# Fitting a nanobody to the helices of tubulin-specific chaperone A

The surface this nanobody covers is built from helices, with charged lysines and glutamates interspersed among greasy leucines and isoleucines. It belongs to tubulin-specific chaperone A from Smittium culicis, and the sequence used here may be just one domain of the protein.

Target: MSSLKSLKIKSGSLSRLAKDKIVYIKESEQIKLKIDELVKNNADEWDIKKQREILEETLNMLPGCDKRIAVAHEDLSNLVVS

Starting nanobody: EVQLQESGGGLVQAGGSLRLSCAASGSTISSDNMGWYRQAPGKQREVVAVITSDGLAAYVDSVKGRFTISRDNAKNTVYLQMNSLKPEDTAVYYCNVLGVDKSSYGEWGKGTLVTVSS

Co-folded model of the target and the binder:
Amino acid sequence: MSSLKSLKIKSGSLSRLAKDKIVYIKESEQIKLKIDELVKNNADEWDIKKQREILEETLNMLPGCDKRIAVAHEDLSNLVVS
Amino acid sequence: EVQLQESGGGLVQAGGSLRLSCAASGSTISSDNMGWYRQAPGKQREVVAVITSDGLAAYVDSVKGRFTISRDNAKNTVYLQMNSLKPEDTAVYYCNVLGVDKSSYGEWGKGTLVTVSS
């Protein structure tokens, strides 16, 4: 496998991982705003708790994304330097 | 403490363009993920676009392809380029730092009003 082909594969992998992370961030922001609205409107406590659980699940995806991005970034950096 | 000031809003005809600015002072935002939000009269505030500290961006479906979020860390500023504006884009636009905690955004600024006439 040529160095150029390896570089293209690693760059594509990094791009996909970065897309995943930003989508989770956007979704978490949407949920945070929804929770703020529910609290301001004195919505049922069960509905608020459900939204907070969804927010927690969404945010819990981020550490894994960060680890995979860091590994992919290091792999790409090592390939370019060598 | 970061303080954010939105500007660049105004009255524009449908199909037109505007560029919003979010200038930060009191602290550097270069390491922060940032967002643009909007609130139309009588509606809840909604996310429009987000950008990470390293420049990755995402958009809500209603603005994808028409709006572009960007940042200039040297100027400590975030931008929202709005093209092909529609009357439903009429709102007060706000920027903020994406909260680390689920319940806190810090203070919202006054925002900048965008009015899109038909």
């Amino acid at each position: 496998m040529s160095s150029l082909k390896s570089l293209k594969i690693k760059s594509g992998s990094l791009s996909r991982l970065a897309k995943d992370k930003i989508v989770y961030i956007k979704e978490s922001e949407q949920i945070k705003l929804k929770i703020d609205e529910l609290v301001k409107n004195n919505a049922d406590e069960w509905d608020i708790k459900k939204q907070r659980e969804i927010l927690e699940e969404t945010l819990n995806m981020l550490p894994g994304c960060d680890k995979r991005i860091a590994v992919a970034h290091e792999d790409l950096s090592n390939l370019v330097v060598s | 403490e970061v303080q954010l000031q939105e500007s660049g809003g105004g009255l524009v005809q449908a199909g037109g363009s505007l560029r919003l600015s979010c200038a930060a002072s009191g602290s550097t935002i270069s390491s922060d993920n940032m967002g643009w939000y909007r609130q139309a009269p009588g509606k809840q505030r909604e996310v429009v676009a987000v950008i990470t500290s390293d420049g990755l961006a995402a958009y809500v479906d209603s603005v994808k392809g028409r709006f572009t979020i960007s940042r200039d860390n040297a100027k400590n500023t975030v931008y929202l380029q709005m093209n092909s504006l529609k009357p439903e884009d009429t709102a007060v636009y706000y920027c903020n730092v994406l909260g680390v905690d689920k319940s806190s955004y810090g203070e919202w600024g006054k925002g900048t009003l965008v009015t899109v006439s038909s």

Every structure and binding effect described here is computed, and none is measured. Residues are numbered sequentially along each chain, without an antibody numbering scheme. Each round changes the best design so far and is compared with it. We begin with a nanobody that has no reliably predicted position on the target.

## Round 1: G99R

The predicted call on G99R is no difference. It replaces a flexible glycine in the binder's third binding loop, CDR3, with a long, positively charged arginine. Neither version settles into a dependable pose, so there are no contacts to compare, and the glycine stays.

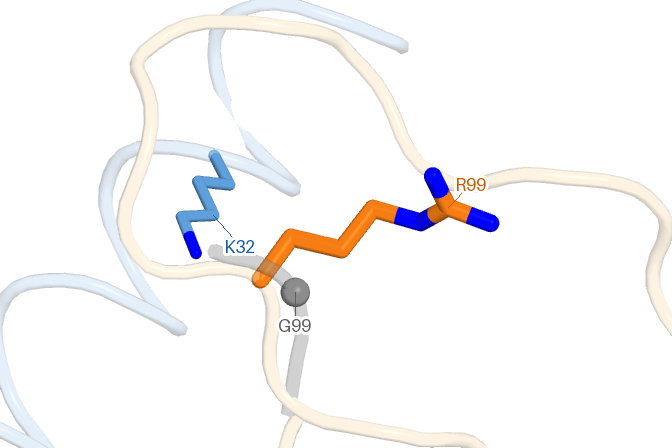
G99R near target K32, with the old side chain in gray, the new one in orange and target residues in blue. Only one of the repeated predictions is pictured each time, with dashes for its possible hydrogen bonds; the discussion ignores those that don't recur across predictions.

## Round 2: L56Y and Y59V

After L56Y and Y59V, predicted affinity for the target is lower. In CDR2, a leucine becomes a larger aromatic while a tyrosine shrinks to valine. The pose remains uncertain and neither change can be blamed individually, so both are dropped.

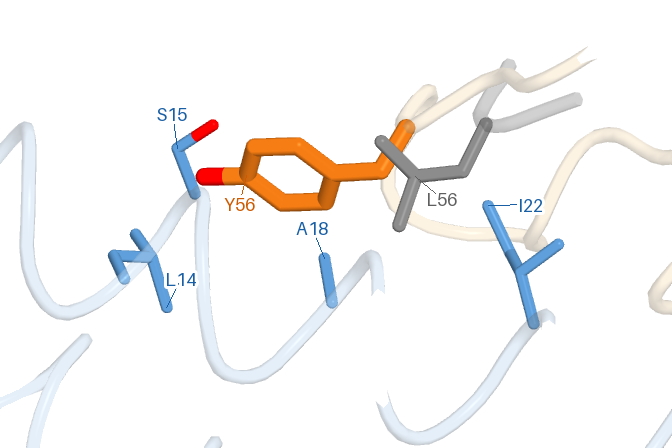
L56Y with target L14, S15, A18 and I22.

## Round 3: S31D and A58S

In this model, S31D with A58S appears to leave the binder worse at binding. The pair adds a negative charge to CDR1 and a hydroxyl to CDR2. Without a trustworthy pose, contacts cannot explain the decline, and neither change is kept.

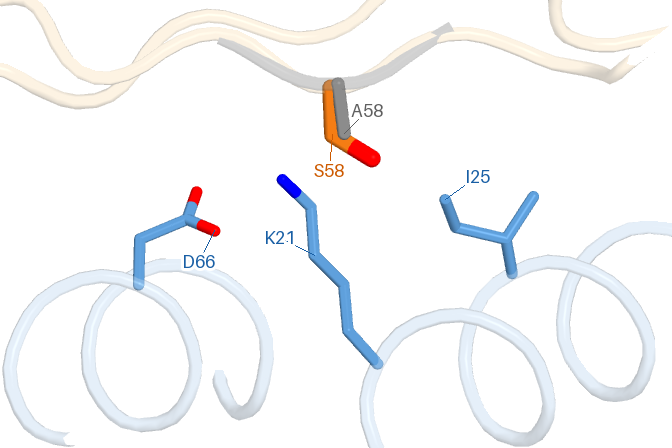
A58S with target K21, I25 and D66, the old binder laid onto the new pose.

## Round 4: L56F

Introduce L56F and you get a predicted decline in binding. This time the aromatic ring arrives alone, so the loss belongs to binder position 56. A large, rigid ring may suit it less well than leucine, though there is no firm pose to check that against. Leucine remains.

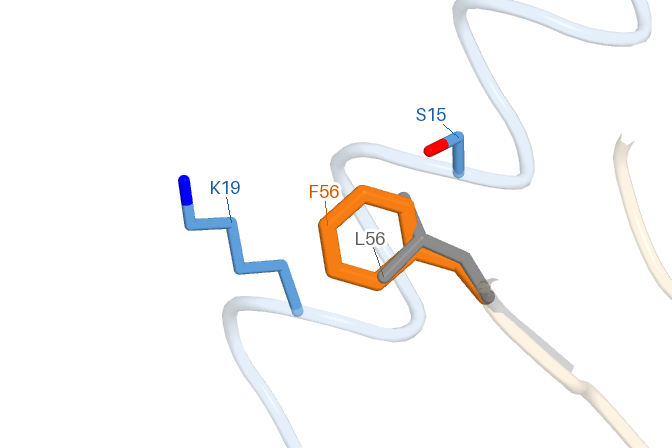
L56F with target S15 and K19, the old binder laid onto the new pose.

## Round 5: G99S

Predicted binding with G99S worsens. Serine is a much smaller addition to CDR3 than the arginine that made no difference, so bulk alone is a poor explanation. The binder's placement is still unresolved, and the change is discarded.

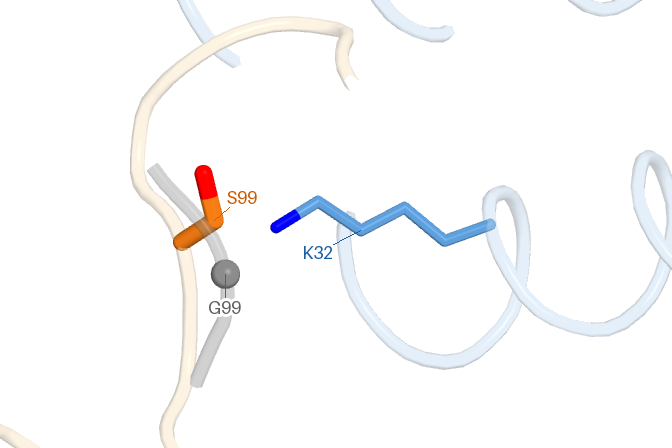
G99S with target K32.

## Round 6: L98D

For L98D, the computed verdict is worse. A hydrophobic CDR3 side chain gives way to a short, charged one that is costly to bury. That could matter, but no reliable pose shows it, and the starting sequence stands.

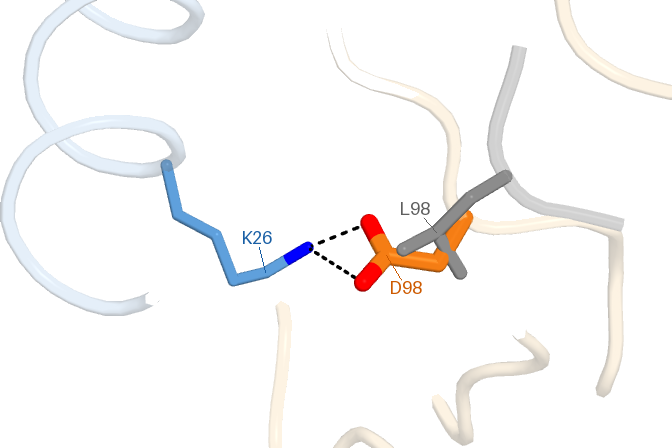
L98D with target K26, the old binder laid onto the new pose.

## Round 7: L98I

After L98I, predicted affinity is far higher. The binder now adopts a well-defined pose, with I98 resting against target I25 and E29. Isoleucine offers a greasy partner for I25 and for the carbon stem of the glutamate.

Leucine and isoleucine have the same atoms, but isoleucine branches closer to the backbone. That shape may fit the helix better or steady CDR3, and the poor showing of aspartate suggests that hydrophobicity matters too. This becomes the best design so far.

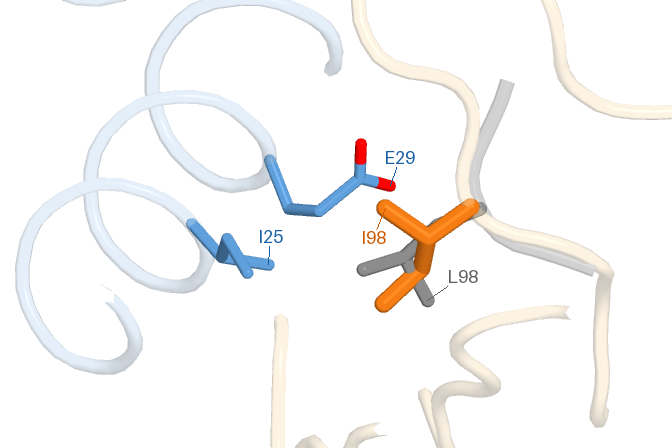
L98I with target I25 and E29.

## Round 8: G99Q

G99Q appears to leave the binder no better or worse in the model. Glycine and glutamine both hydrogen-bond to target K32 through the backbone, an interaction that needs no particular side chain. Nearby, binder K102 gains a backbone hydrogen bond to K32 and loses its packing on target L55. The change is not kept.

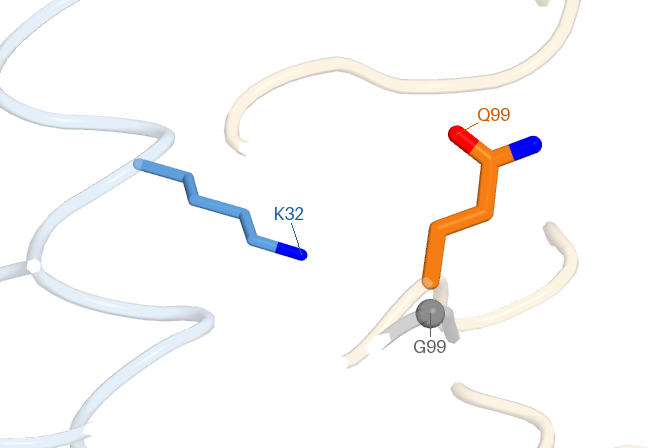
G99Q with target K32.

## Round 9: Y59Q

Make the change Y59Q and there is no real shift in predicted binding. Old and new CDR2 side chains both only graze target K26, so the ring probably contributes little. Binder V50 picks up target I25, while binder T52 and A58 lose their packing on target I22 and K26, respectively. Tyrosine stays.

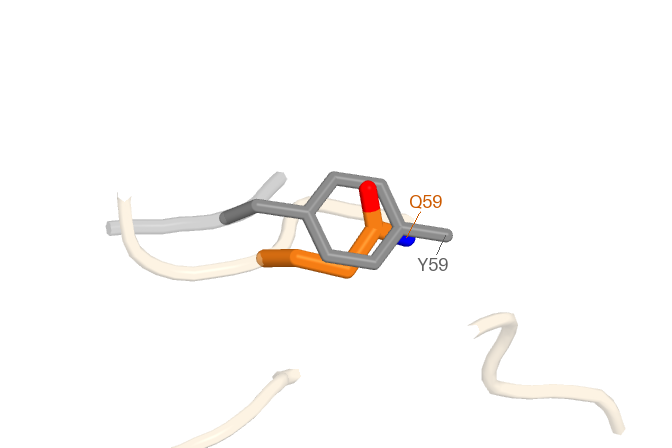
Y59Q, with no target residue close enough to be drawn.

## Round 10: G99N

Computed binding with G99N holds. Asparagine keeps the backbone hydrogen bond to target K32, just as glutamine did, and binder K102 again slips off target L55. The amide side chain brings no evident benefit and is left behind.

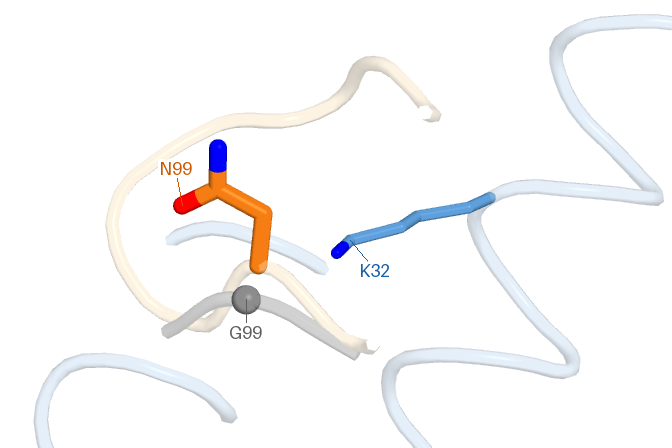
G99N with target K32.

## Round 11: N33L

The predicted call on N33L is far worse. The binder's N33, in CDR1, only brushes target I25, yet with leucine there the well-defined pose is lost. So light a contact does not explain so large a drop. Perhaps the small polar side chain supports the binder's own loops, or leucine crowds the interface. Asparagine is retained.

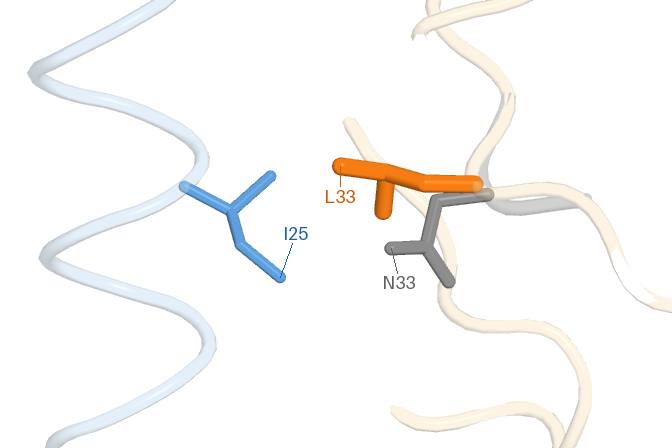
N33L with target I25, the variant laid onto the earlier design's pose.

## Round 12: T28S and G99T

After T28S and G99T, modelled affinity is higher. Binder position 28, in CDR1, makes no lasting target contact as either residue, and T99 keeps the backbone hydrogen bond to target K32. The contacts therefore leave the gain unexplained. Threonine's branched side chain might restrain CDR3, but neither change is tested alone, so they share the credit and both go forward.

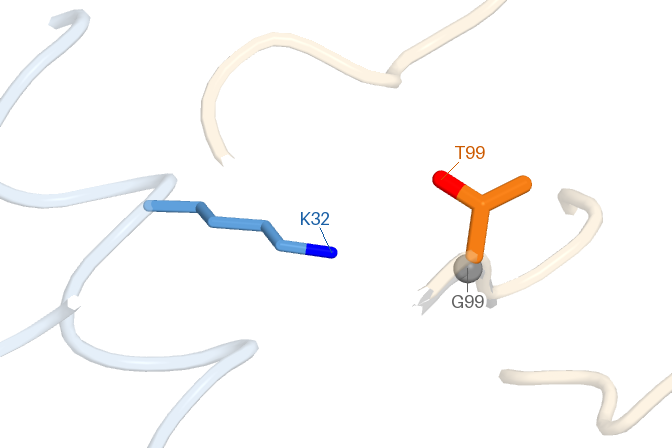
G99T with target K32.

## Round 13: K102L

In this model, K102L seems to leave binding about where it was. The CDR3 lysine lies against target L55 and E56 and forms a salt bridge with E56. Leucine keeps the packing but cannot pair with the charge. Meanwhile binder V47 reaches target L33, and T99 adds a hydrogen bond to target K32. These gains may offset the loss, or the salt bridge may be worth little. Lysine stays.

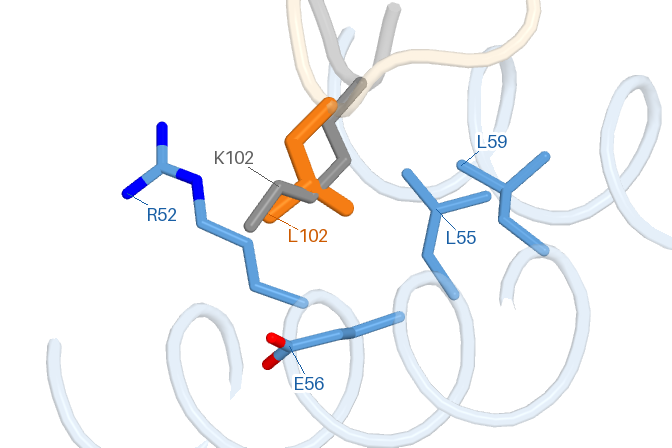
K102L with target R52, L55, E56 and L59.

## Round 14: A58S and K102T

Introduce A58S with K102T and you get no shift in predicted binding. In CDR2, S58 preserves alanine's packing on target I22 and K26 and adds a hydrogen bond to K26. In CDR3, the shorter T102 gives up target L55 and E56, salt bridge included, and only skims target K32 and L59.

Elsewhere, binder Y37 and V100 gain packing on target E29 and L62, respectively, while binder W108 leaves target L33. Gains and losses may cancel, and the pair is not adopted.

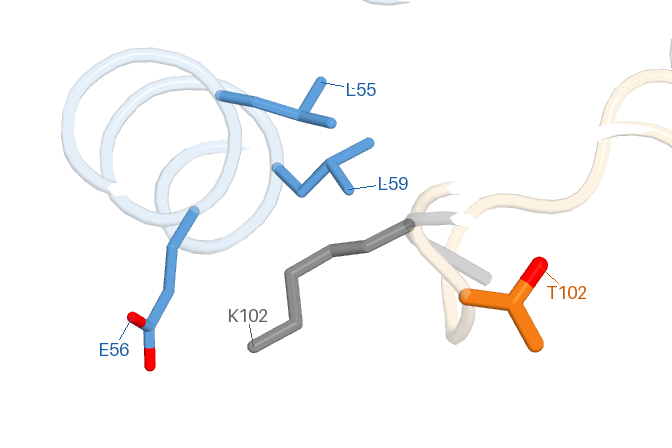
K102T with target L55, E56 and L59.

## Round 15: T52D

Predicted binding with T52D improves. Threonine in CDR2 sits against target I22, whereas aspartate hardly reaches it, so the benefit probably lies elsewhere. Binder A57 gains a backbone hydrogen bond to target K19, and binder V100 settles on target L62. In exchange, binder Y105 loses a hydrogen bond to the backbone of target E29, and W108 comes off target L33.

Aspartate often stabilizes turns and may reposition CDR2. Its charge could also suit the nearby target lysines, although it forms no salt bridge. T52D joins the best design so far.

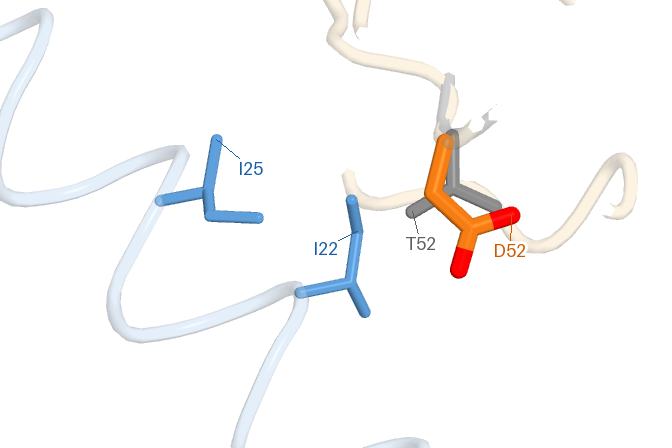
T52D with target I22 and I25.

## Round 16: L56H

For L56H, the prediction is no difference. The binder's leucine covers target A18 and I22, while histidine keeps only A18. Its contact with I22 thus looks dispensable, and this smaller, polar ring is tolerated, though phenylalanine hurt the starting design. Leucine is kept.

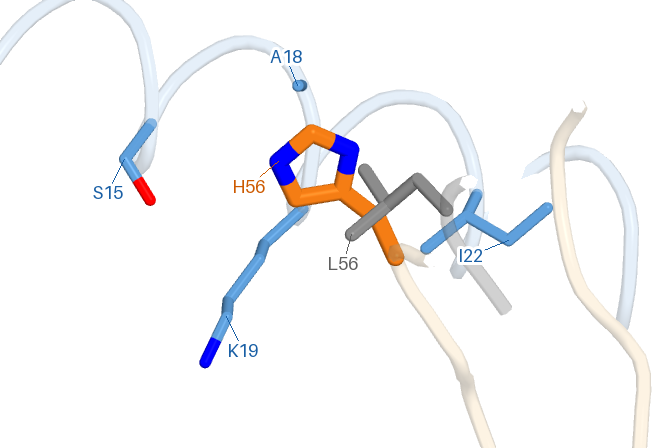
L56H with target S15, A18, K19 and I22.

## Round 17: I51W

After I51W, predicted affinity is lower. Both CDR2 side chains make only glancing contact with target I22, so the extra bulk buys nothing directly. Binder D52 moves against I22, and A57 loses its backbone hydrogen bond to target K19. Tryptophan may distort the loop, undoing a bond that appeared with T52D. The change is dropped.

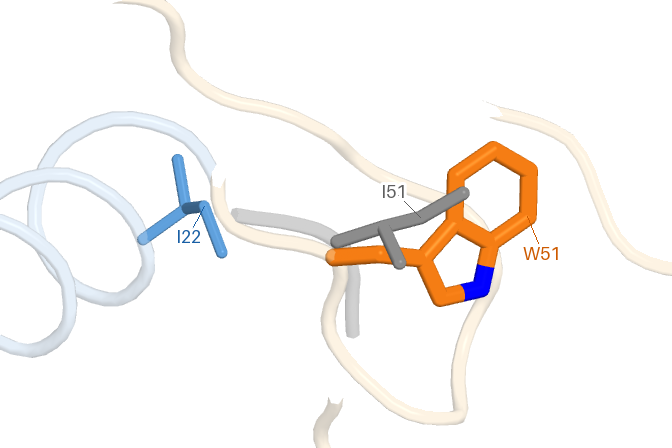
I51W with target I22.

## The final design

The best design overall carries T28S, T52D, L98I and G99T. It is predicted to bind far better than the start, with a confidently modelled interface.

Final nanobody: EVQLQESGGGLVQAGGSLRLSCAASGSSISSDNMGWYRQAPGKQREVVAVIDSDGLAAYVDSVKGRFTISRDNAKNTVYLQMNSLKPEDTAVYYCNVITVDKSSYGEWGKGTLVTVSS

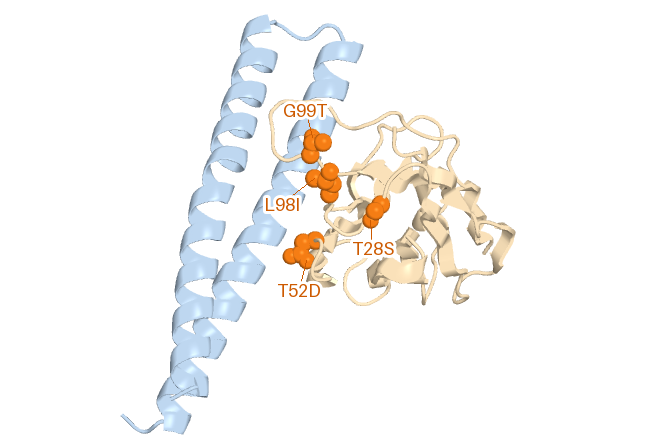
The whole final complex, with the target in pale blue, the binder in pale orange and side chains that differ from the start as orange spheres.

## What this target wants from a binder

The predictions favor compact hydrophobic side chains along the target's helical face. The clearest case is binder I98, against target I25 and E29. In CDR2, V50 and A58 cover target I22 and K26, and L56 covers A18 and I22. In CDR3, V100 meets target L62, and Y105 lies on target K32 and L33.

The framework contributes too, although these positions were never varied. Binder Y37 hydrogen-bonds to target E29 and packs against E29 and L33. Binder V47 rests on target E29 and Q30, R45 on L33, and Q44 on E37.

Target K19 and K32 are held through the backbone of binder A57 and T99, so loop shape probably matters as much as side-chain chemistry there. The models favor aspartate at binder position 52, and threonine at 99 together with serine at 28. The salt bridge from binder K102 to target E56 looks replaceable.

Above all, the predictions favor keeping the binder's N33, where leucine is very costly. They also argue against tryptophan at 51 and, on weaker evidence from the poorly placed starting design, against aspartate at 98, phenylalanine at 56 and serine at 99.